An aspartate lies on a helix of the bacterial DNA starvation/stationary phase protection protein, with an arginine beside it and a leucine about one turn away. This patch is the target for a nanobody.

Target sequence: MTKSPGNNISKKELNTPTDLDPKDVQKVAKALNPLVADLIALWVKTKNYHWHMSGRNFRDYHLMLDDQSEELIATVDPLAERVRKLGAKTITSIGQIAKLQKVQDNDNAQVHPRDMLLDLMEENKKMAHNLREAHSVCEEADDIGGASLLEDYINATERRTWFLFEATRELE

Starting nanobody: EVQLVESGGGLVQAGGSLRLSCVASGITDNIKILAWYRQPPGNERDWVATISDDEPDYADSVKGRFTVSRDNAKNTLYLQMNSLEPEDTATYYCWDIKRNIWGQGTLVTVSS

Backbone model:
């Protein structure tokens, strides 16, 4: 809101041409932008636990979280660009991410390794749910491109949840 | 909003037992993943136990002596502590991992 250039009268518009209804574009952007923020926040949380991992399963857990973090950050640009392809603005700052994220930060560095994975498992489960909610908005708006991205993200998120679940099960 | 309140701490002689409670309020669903941590005087918080989907896990130092359980009807988690040792003296905290909310703690003192 306060980041406008010094000349609002300029004819600069972010309205990428689209055949979609302008009201539907706004609904989709409102659904996708919090997910852009959440994907970045979950990436940070996954890296936090990757950096602070310890214990007898260190190598397995450290490397798994590195893989999951790489997957997470790779989702951000295509989703933010989808918002721009629709003609809406997207995330502009770390402060905006902090206001929009639903991922719960954890500033405690001394967390038991299994608790780290359980926390991430629940965060990924919640992310999959939130991706489904946004998918419904895309479908109602006939945003097939957004829906297609979200379908891929849901599948990848459920795979991360599955790996975290299997890593935390007690089989002995 | 959401609050966790621990209770049941107190002074007990070595070899004795205590049962701690962690009561959650302000939520509409059950706590799925809850952990007990403890902070001995002058030390950092140490992990004690975690329960996820009714599957508990314990620190080696308490295994066999402590038991976690839950009562979903009351949104309450319990920590049964048996065969207490002076080294168990600490403030005990419950932590809702999903919501990242800690209780205020309950003091347990085990005298020799």
């Amino acid at each position: 809101m306060t980041k406008s250039p010094g000349n609002n009268i300029s004819k600069k518009e972010l309205n990428t041409p689209t055949d979609l209804d302008p009201k539907d574009v706004q609904k989709v952007a409102k659904a996708l932008n919090p997910l852009v923020a959440d994907l970045i926040a979950l990436w940070v949380k996954t890296k936090n636990y990757h950096w602070h991992m310890s214990g007898r399963n260190f190598r397995d857990y450290h490397l798994m979280l590195d893989d999951q973090s790489e997957e997470l950050i790779a989702t951000v640009d295509p989703l933010a660009e989808r918002v721009r392809k629709l003609g809406a603005k997207t995330i502009t700052s770390i402060g905006q991410i902090a206001k929009l994220q639903k991922v719960q930060d954890n500033d405690n560095a001394q967390v038991h390794p299994r608790d780290m994975l359980l926390d991430l498992m629940e965060e990924n489960k919640k992310m999959a749910h939130n991706l489904r909610e946004a998918h419904s908005v895309c479908e109602e708006a006939d945003d097939i491109g957004g829906a297609s991205l979200l379908e891929d993200y849901i599948n990848a998120t459920e795979r991360r949840t599955w790996f975290l679940f299997e890593a935390t099960r007690e089989l002995e | 909003e959401v609050q966790l309140v621990e209770s049941g701490g107190g002074l007990v002689q070595a070899g004795g037992s205590l049962r701690l409670s962690c009561v959650a309020s302000g939520i509409t669903d059950n706590i799925k993943i809850l952990a007990w941590y403890r902070q001995p005087p002058g030390n950092e918080r140490d992990w004690v136990a975690t329960i996820s989907d009714d599957e508990p896990d314990y620190a080696d130092s308490v295994k066999g002596r402590f038991t976690v359980s839950r009562d979903n009807a009351k949104n309450t988690l319990y920590l049964q502590m048996n065969s207490l040792e002076p080294e168990d003296t600490a403030t005990y905290y419950c932590w809702d991992i999903k919501r990242n909310i800690w209780g205020q703690g309950t003091l347990v003192t085990v005298s020799s």

Numbering runs sequentially along each chain, without an antibody scheme. All structures are computed, and each reported effect rests on a model's assessment of the interface, not on measurement.

That aspartate is the target's D115, which accepts hydrogen bonds from the nanobody's Y37 and T50. Each step mutates the parent, the best design so far.

## Step 1: Position 97

What happens when I becomes V at position 97, in CDR3?

Prediction: Binding is greatly impaired. I97 rests against the target's D115 and D119, whereas the valine variant cannot be placed reliably. The missing carbon may matter for fit. The parent stays.

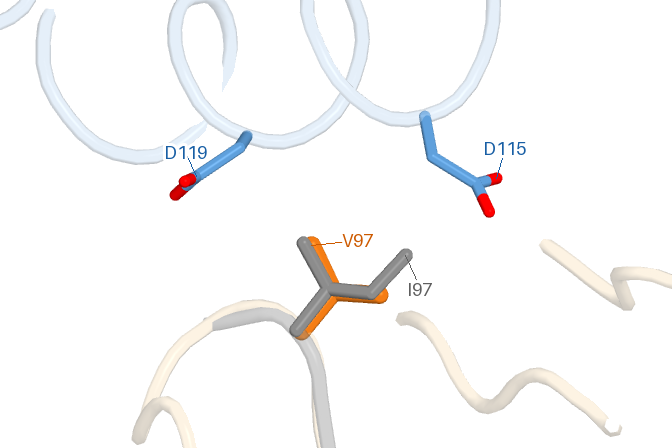
I to V at position 97 near target D115 and D119, with the old side chain gray, the new one orange and target residues blue. Throughout, dashed lines are the polar contacts of just the one model drawn; only those that persist from model to model count as bonds in the text.

## Step 2: Positions 33 and 57

How does I to V at position 33 (CDR1) fare with D to T at position 57 (CDR2)?

Prediction: The pair makes a poorer predicted binder and is dropped. I33 contacts the target's L118 and E122, while the shorter valine only grazes L118. Residue 57 trades contact with target R114 for contact with E170. Either mutation could be responsible.

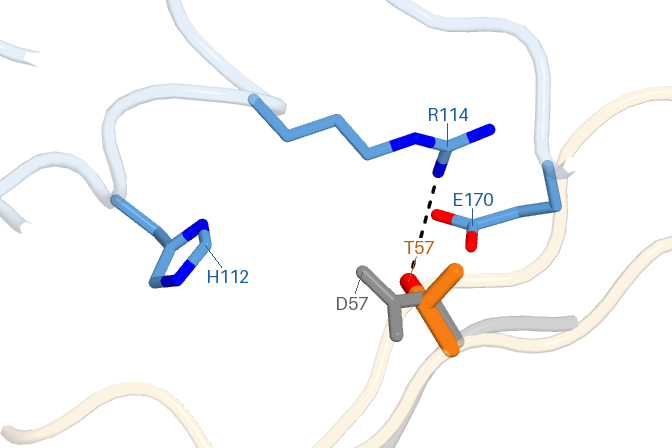
D to T at position 57, with target H112, R114 and E170.

## Step 3: Position 55

What does E to D at position 55, in CDR2, do?

Prediction: Predicted binding is essentially unchanged, so the parent stays. E55 lies against the target's similarly charged E170, and D55 instead forms a salt bridge with R114. The exchange looks favorable but brings no clear gain.

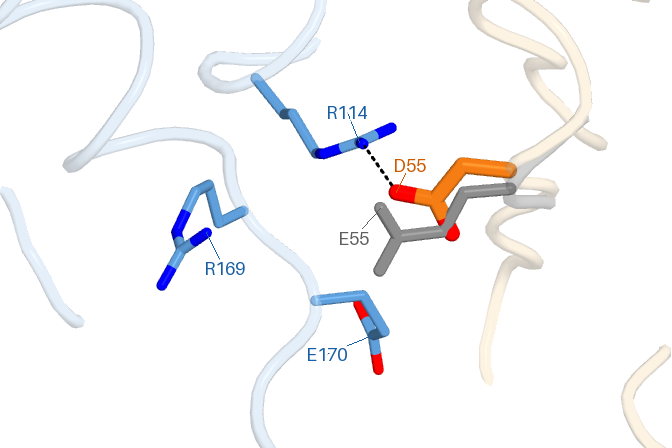
E to D at position 55, with target R114, R169 and E170.

## Step 4: Position 98

What follows from K to V at position 98, in CDR3?

Prediction: This variant is predicted to bind better and becomes the parent. Both side chains touch the target's E122, and the lysine forms no salt bridge there to lose. The contacts do not explain the gain.

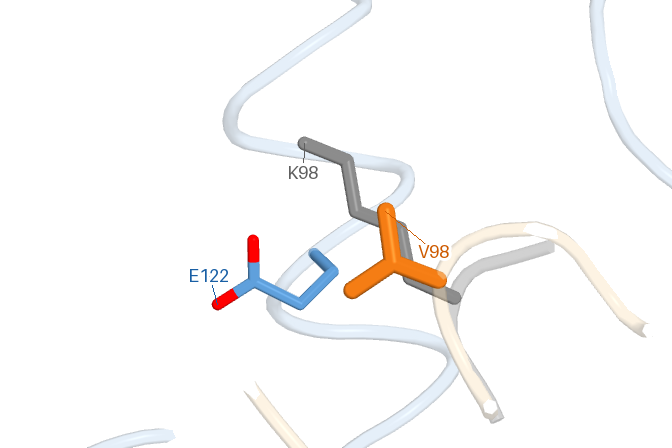
K to V at position 98, beside target E122.

## Step 5: Positions 52 and 97

What about S to G at position 52 (CDR2) with I to F at position 97?

Prediction: Predicted binding is sharply reduced, and neither mutation is kept. In the parent, S52 meets the target's L118, and I97 meets D115 and D119. The variant has no dependable placement. Glycine removes a side chain and phenylalanine adds bulk, but their effects cannot be separated.

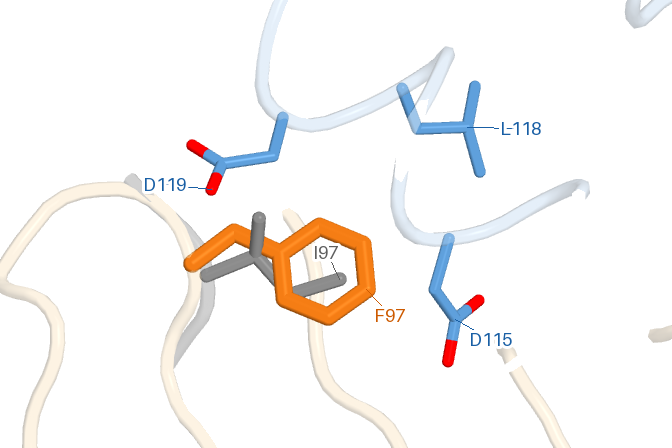
I to F at position 97, with target D115, L118 and D119.

## Step 6: Position 52

How does S to Y at position 52 affect the design?

Prediction: It is predicted to improve binding and is carried forward. Serine touches only the target's L118, while tyrosine also reaches M121. Covering these nonpolar side chains with a ring probably outweighs the loss of a salt bridge between the nanobody's D57 and target R114.

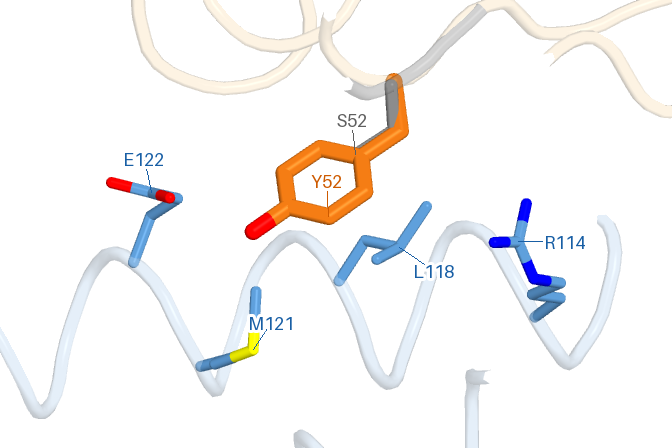
S to Y at position 52, with target R114, L118, M121 and E122.

## Step 7: Position 97

What results from I to Y at position 97?

Prediction: The variant is a much poorer predicted binder, so I97 stays. Tyrosine hydrogen-bonds to the target's D115 and touches L118, but gives up isoleucine's contact with D119. The nanobody's E44 also gains a hydrogen bond to target Q110. With both valine and tyrosine faring badly, isoleucine's shape seems to matter more than added bonds.

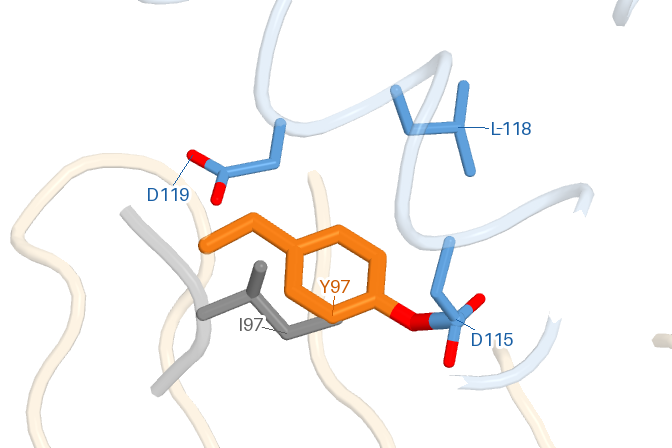
I to Y at position 97, with target D115, L118 and D119.

## Step 8: Position 35

What is the effect of A to R at position 35, in CDR1?

Prediction: The design is predicted to bind far worse and is set aside. A35 just brushes the target's D115, and with arginine the model finds no convincing complex. Although the charges are complementary, there is probably too little room.

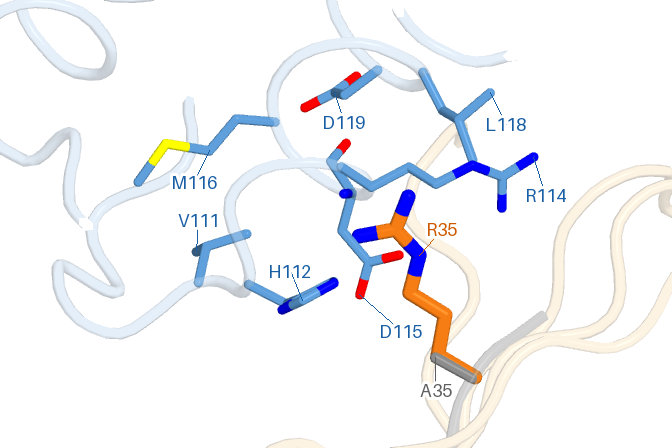
A to R at position 35, laid onto the parent's pose, near target H112, R114, D115 and L118.

## Step 9: Position 50

What happens with T to W at position 50, in CDR2?

Prediction: Predicted binding is heavily reduced, and T50 remains. Threonine sits against the target's D115 and hydrogen-bonds to it, while the tryptophan variant's placement is uncertain. A large ring likely crowds this spot, besides removing the hydroxyl.

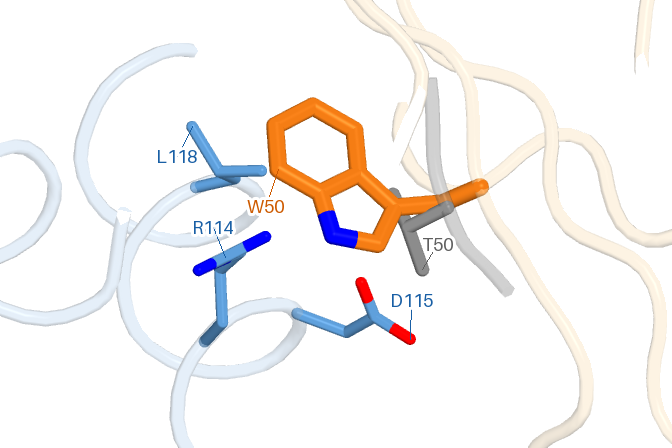
T to W at position 50, with target R114, D115 and L118.

## Step 10: Position 57

How does D to S at position 57 fare?

Prediction: Predicted binding stays about level, and the parent is retained. Here D57 only skims the target's H112 and R114. Serine hydrogen-bonds to R114, but the nanobody's W95 loses contact with target N106, so the effects may cancel.

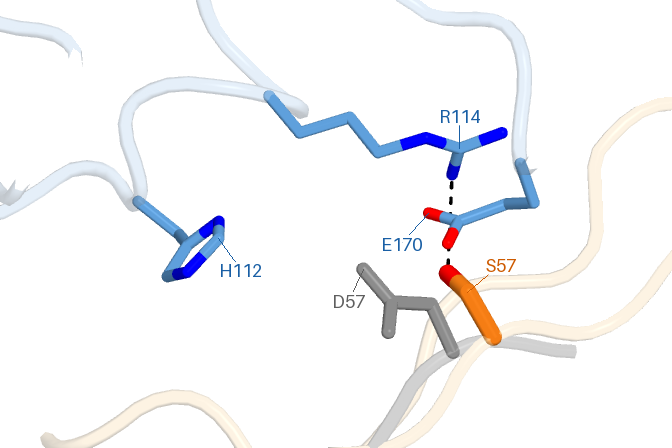
D to S at position 57, with target H112, R114 and E170.

## Step 11: Position 33

What does I to W at position 33 do?

Prediction: It is predicted to impair binding severely and is dropped. Tryptophan adds the target's D115 and D119 to isoleucine's contacts with L118 and E122. Target E122 gains a hydrogen bond from the nanobody's Y52 and loses contact with its K32. Despite touching more, the ring may intrude on the crowded space around D115.

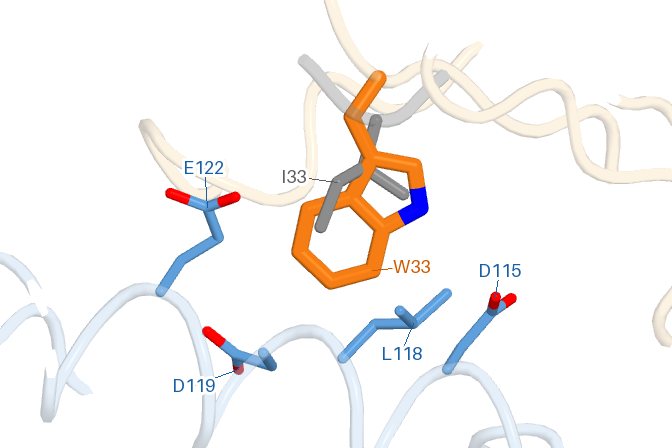
I to W at position 33, with target D115, L118, D119 and E122.

## Step 12: Position 33

What does I to L at position 33 do?

Prediction: Leucine gives a better predicted binder, the new parent. It keeps contact with the target's L118 but releases E122, as does the nanobody's K32. The nanobody's Y52 now lies against E122 and hydrogen-bonds to it, and D57 regains its salt bridge with target R114. Leucine's different branching may let these neighbors settle without tryptophan's bulk.

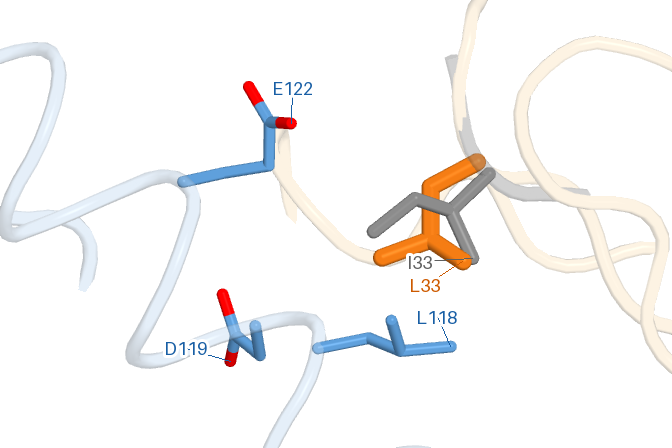
I to L at position 33, with target L118, D119 and E122.

## Step 13: Positions 33 and 57

How does L to M at position 33 combine with D to S at position 57?

Prediction: Together they are predicted to bind much worse, and both are discarded. Methionine extends beyond the target's L118 to E122, and serine replaces the R114 salt bridge with a hydrogen bond. The nanobody's Y52 and N100 lose packing against target E122 and Q104, respectively. Serine was neutral earlier, but that parent lacked the salt bridge, so methionine cannot take sole blame.

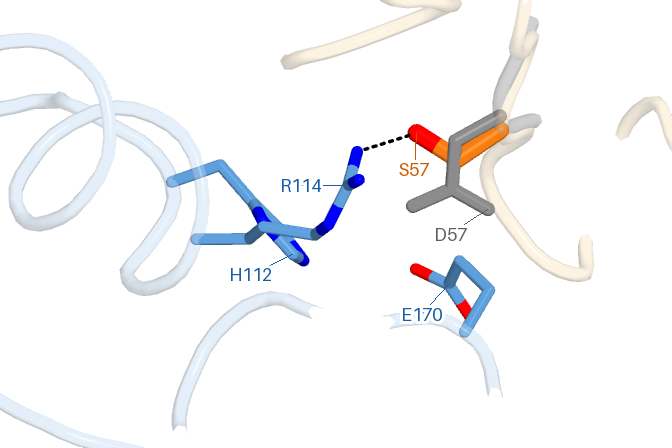
D to S at position 57, with target H112, R114 and E170.

## Step 14: Position 33

What follows from L to K at position 33?

Prediction: Predicted binding is greatly reduced, so L33 stays. Where leucine nestles against the target's L118, lysine only grazes L118 and M121. The nanobody shifts, costing T50 its packing against target D115 and Y52 its hydrogen bond to E122, though W95 gains contact with D115 and D119. A charge probably suits this nonpolar spot poorly.

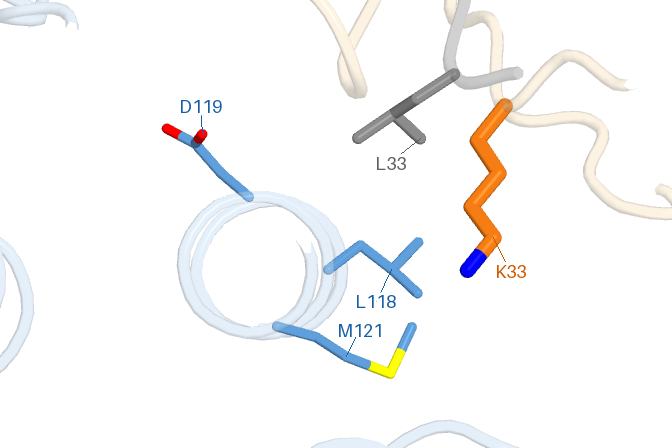
L to K at position 33, with target L118, D119 and M121.

## Step 15: Position 52

What is the effect of Y to F at position 52?

Prediction: The variant is predicted to bind worse, and Y52 is kept. Both rings contact the target's L118, M121 and E122, but phenylalanine cannot hydrogen-bond to E122. This suggests that the hydroxyl itself contributes.

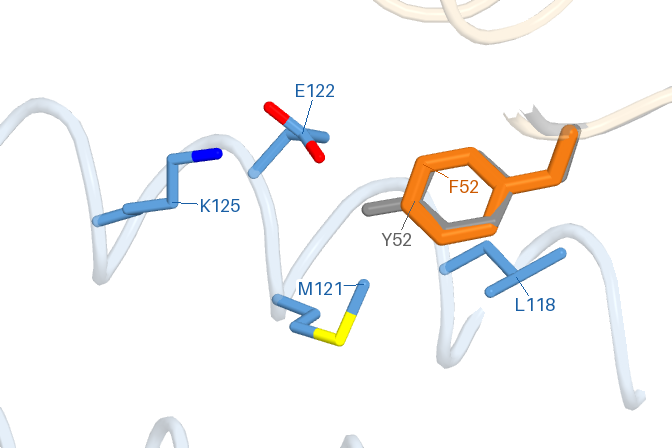
Y to F at position 52, with target L118, M121, E122 and K125.

## Step 16: Positions 31 and 98

What happens with I to L at position 31 (CDR1) and V to R at position 98?

Prediction: Predicted binding is improved, and both mutations are kept. Neither residue at position 31 touches the target consistently. V98 meets only the target's E122, whereas arginine also forms salt bridges with D119 and E123, despite the nearby positive K45 and K126. The nanobody's K32, L33 and N100 gain contacts with target E122, D119 and N108, respectively. Arginine is the likelier cause, though it is not tested alone.

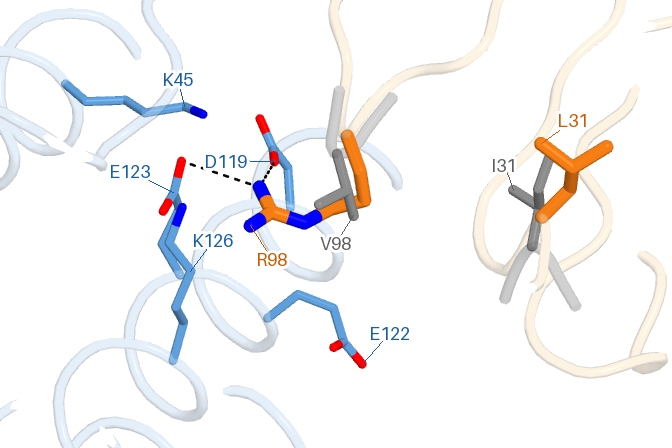
V to R at position 98 and I to L at position 31, with target K45, D119, E122, E123 and K126.

## What this target wants

The best design carries L31, L33, Y52 and R98. It is a far better predicted binder than the start, with a confidently modelled interface.

Final nanobody: EVQLVESGGGLVQAGGSLRLSCVASGITDNLKLLAWYRQPPGNERDWVATIYDDEPDYADSVKGRFTVSRDNAKNTLYLQMNSLEPEDTATYYCWDIRRNIWGQGTLVTVSS

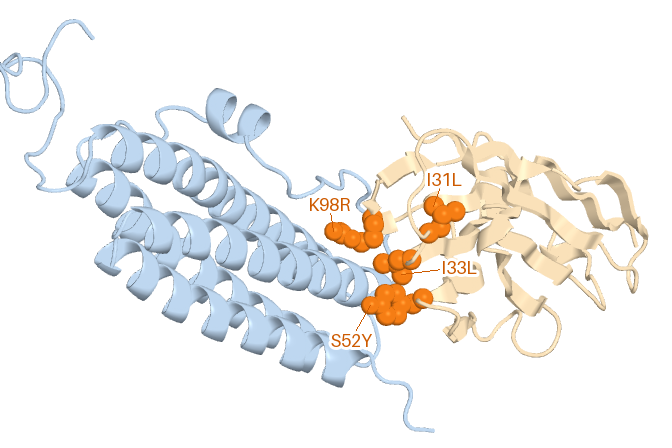
The final complex, with the target pale blue, the nanobody pale orange and side chains that differ from the start as orange spheres.

The predictions favor a close fit around the target's D115, with the nanobody's Y37 and T50 donating hydrogen bonds, a small A35, and isoleucine at position 97. They favor leucine at position 33 against target L118, and tyrosine at position 52 to cover L118 and M121 while bonding to E122. Arginine at position 98 appears to suit the target's acidic D119 and E123. The nanobody's W47, W95 and N100 contact the target's loop from Q104 to H112, but their importance is untested.

Small polar swaps at nanobody positions 55 and 57 make little predicted difference alone. The predictions argue against bulk at positions 33, 35 and 50, lysine at 33, and a smaller or aromatic side chain at 97, even where the replacement adds contacts.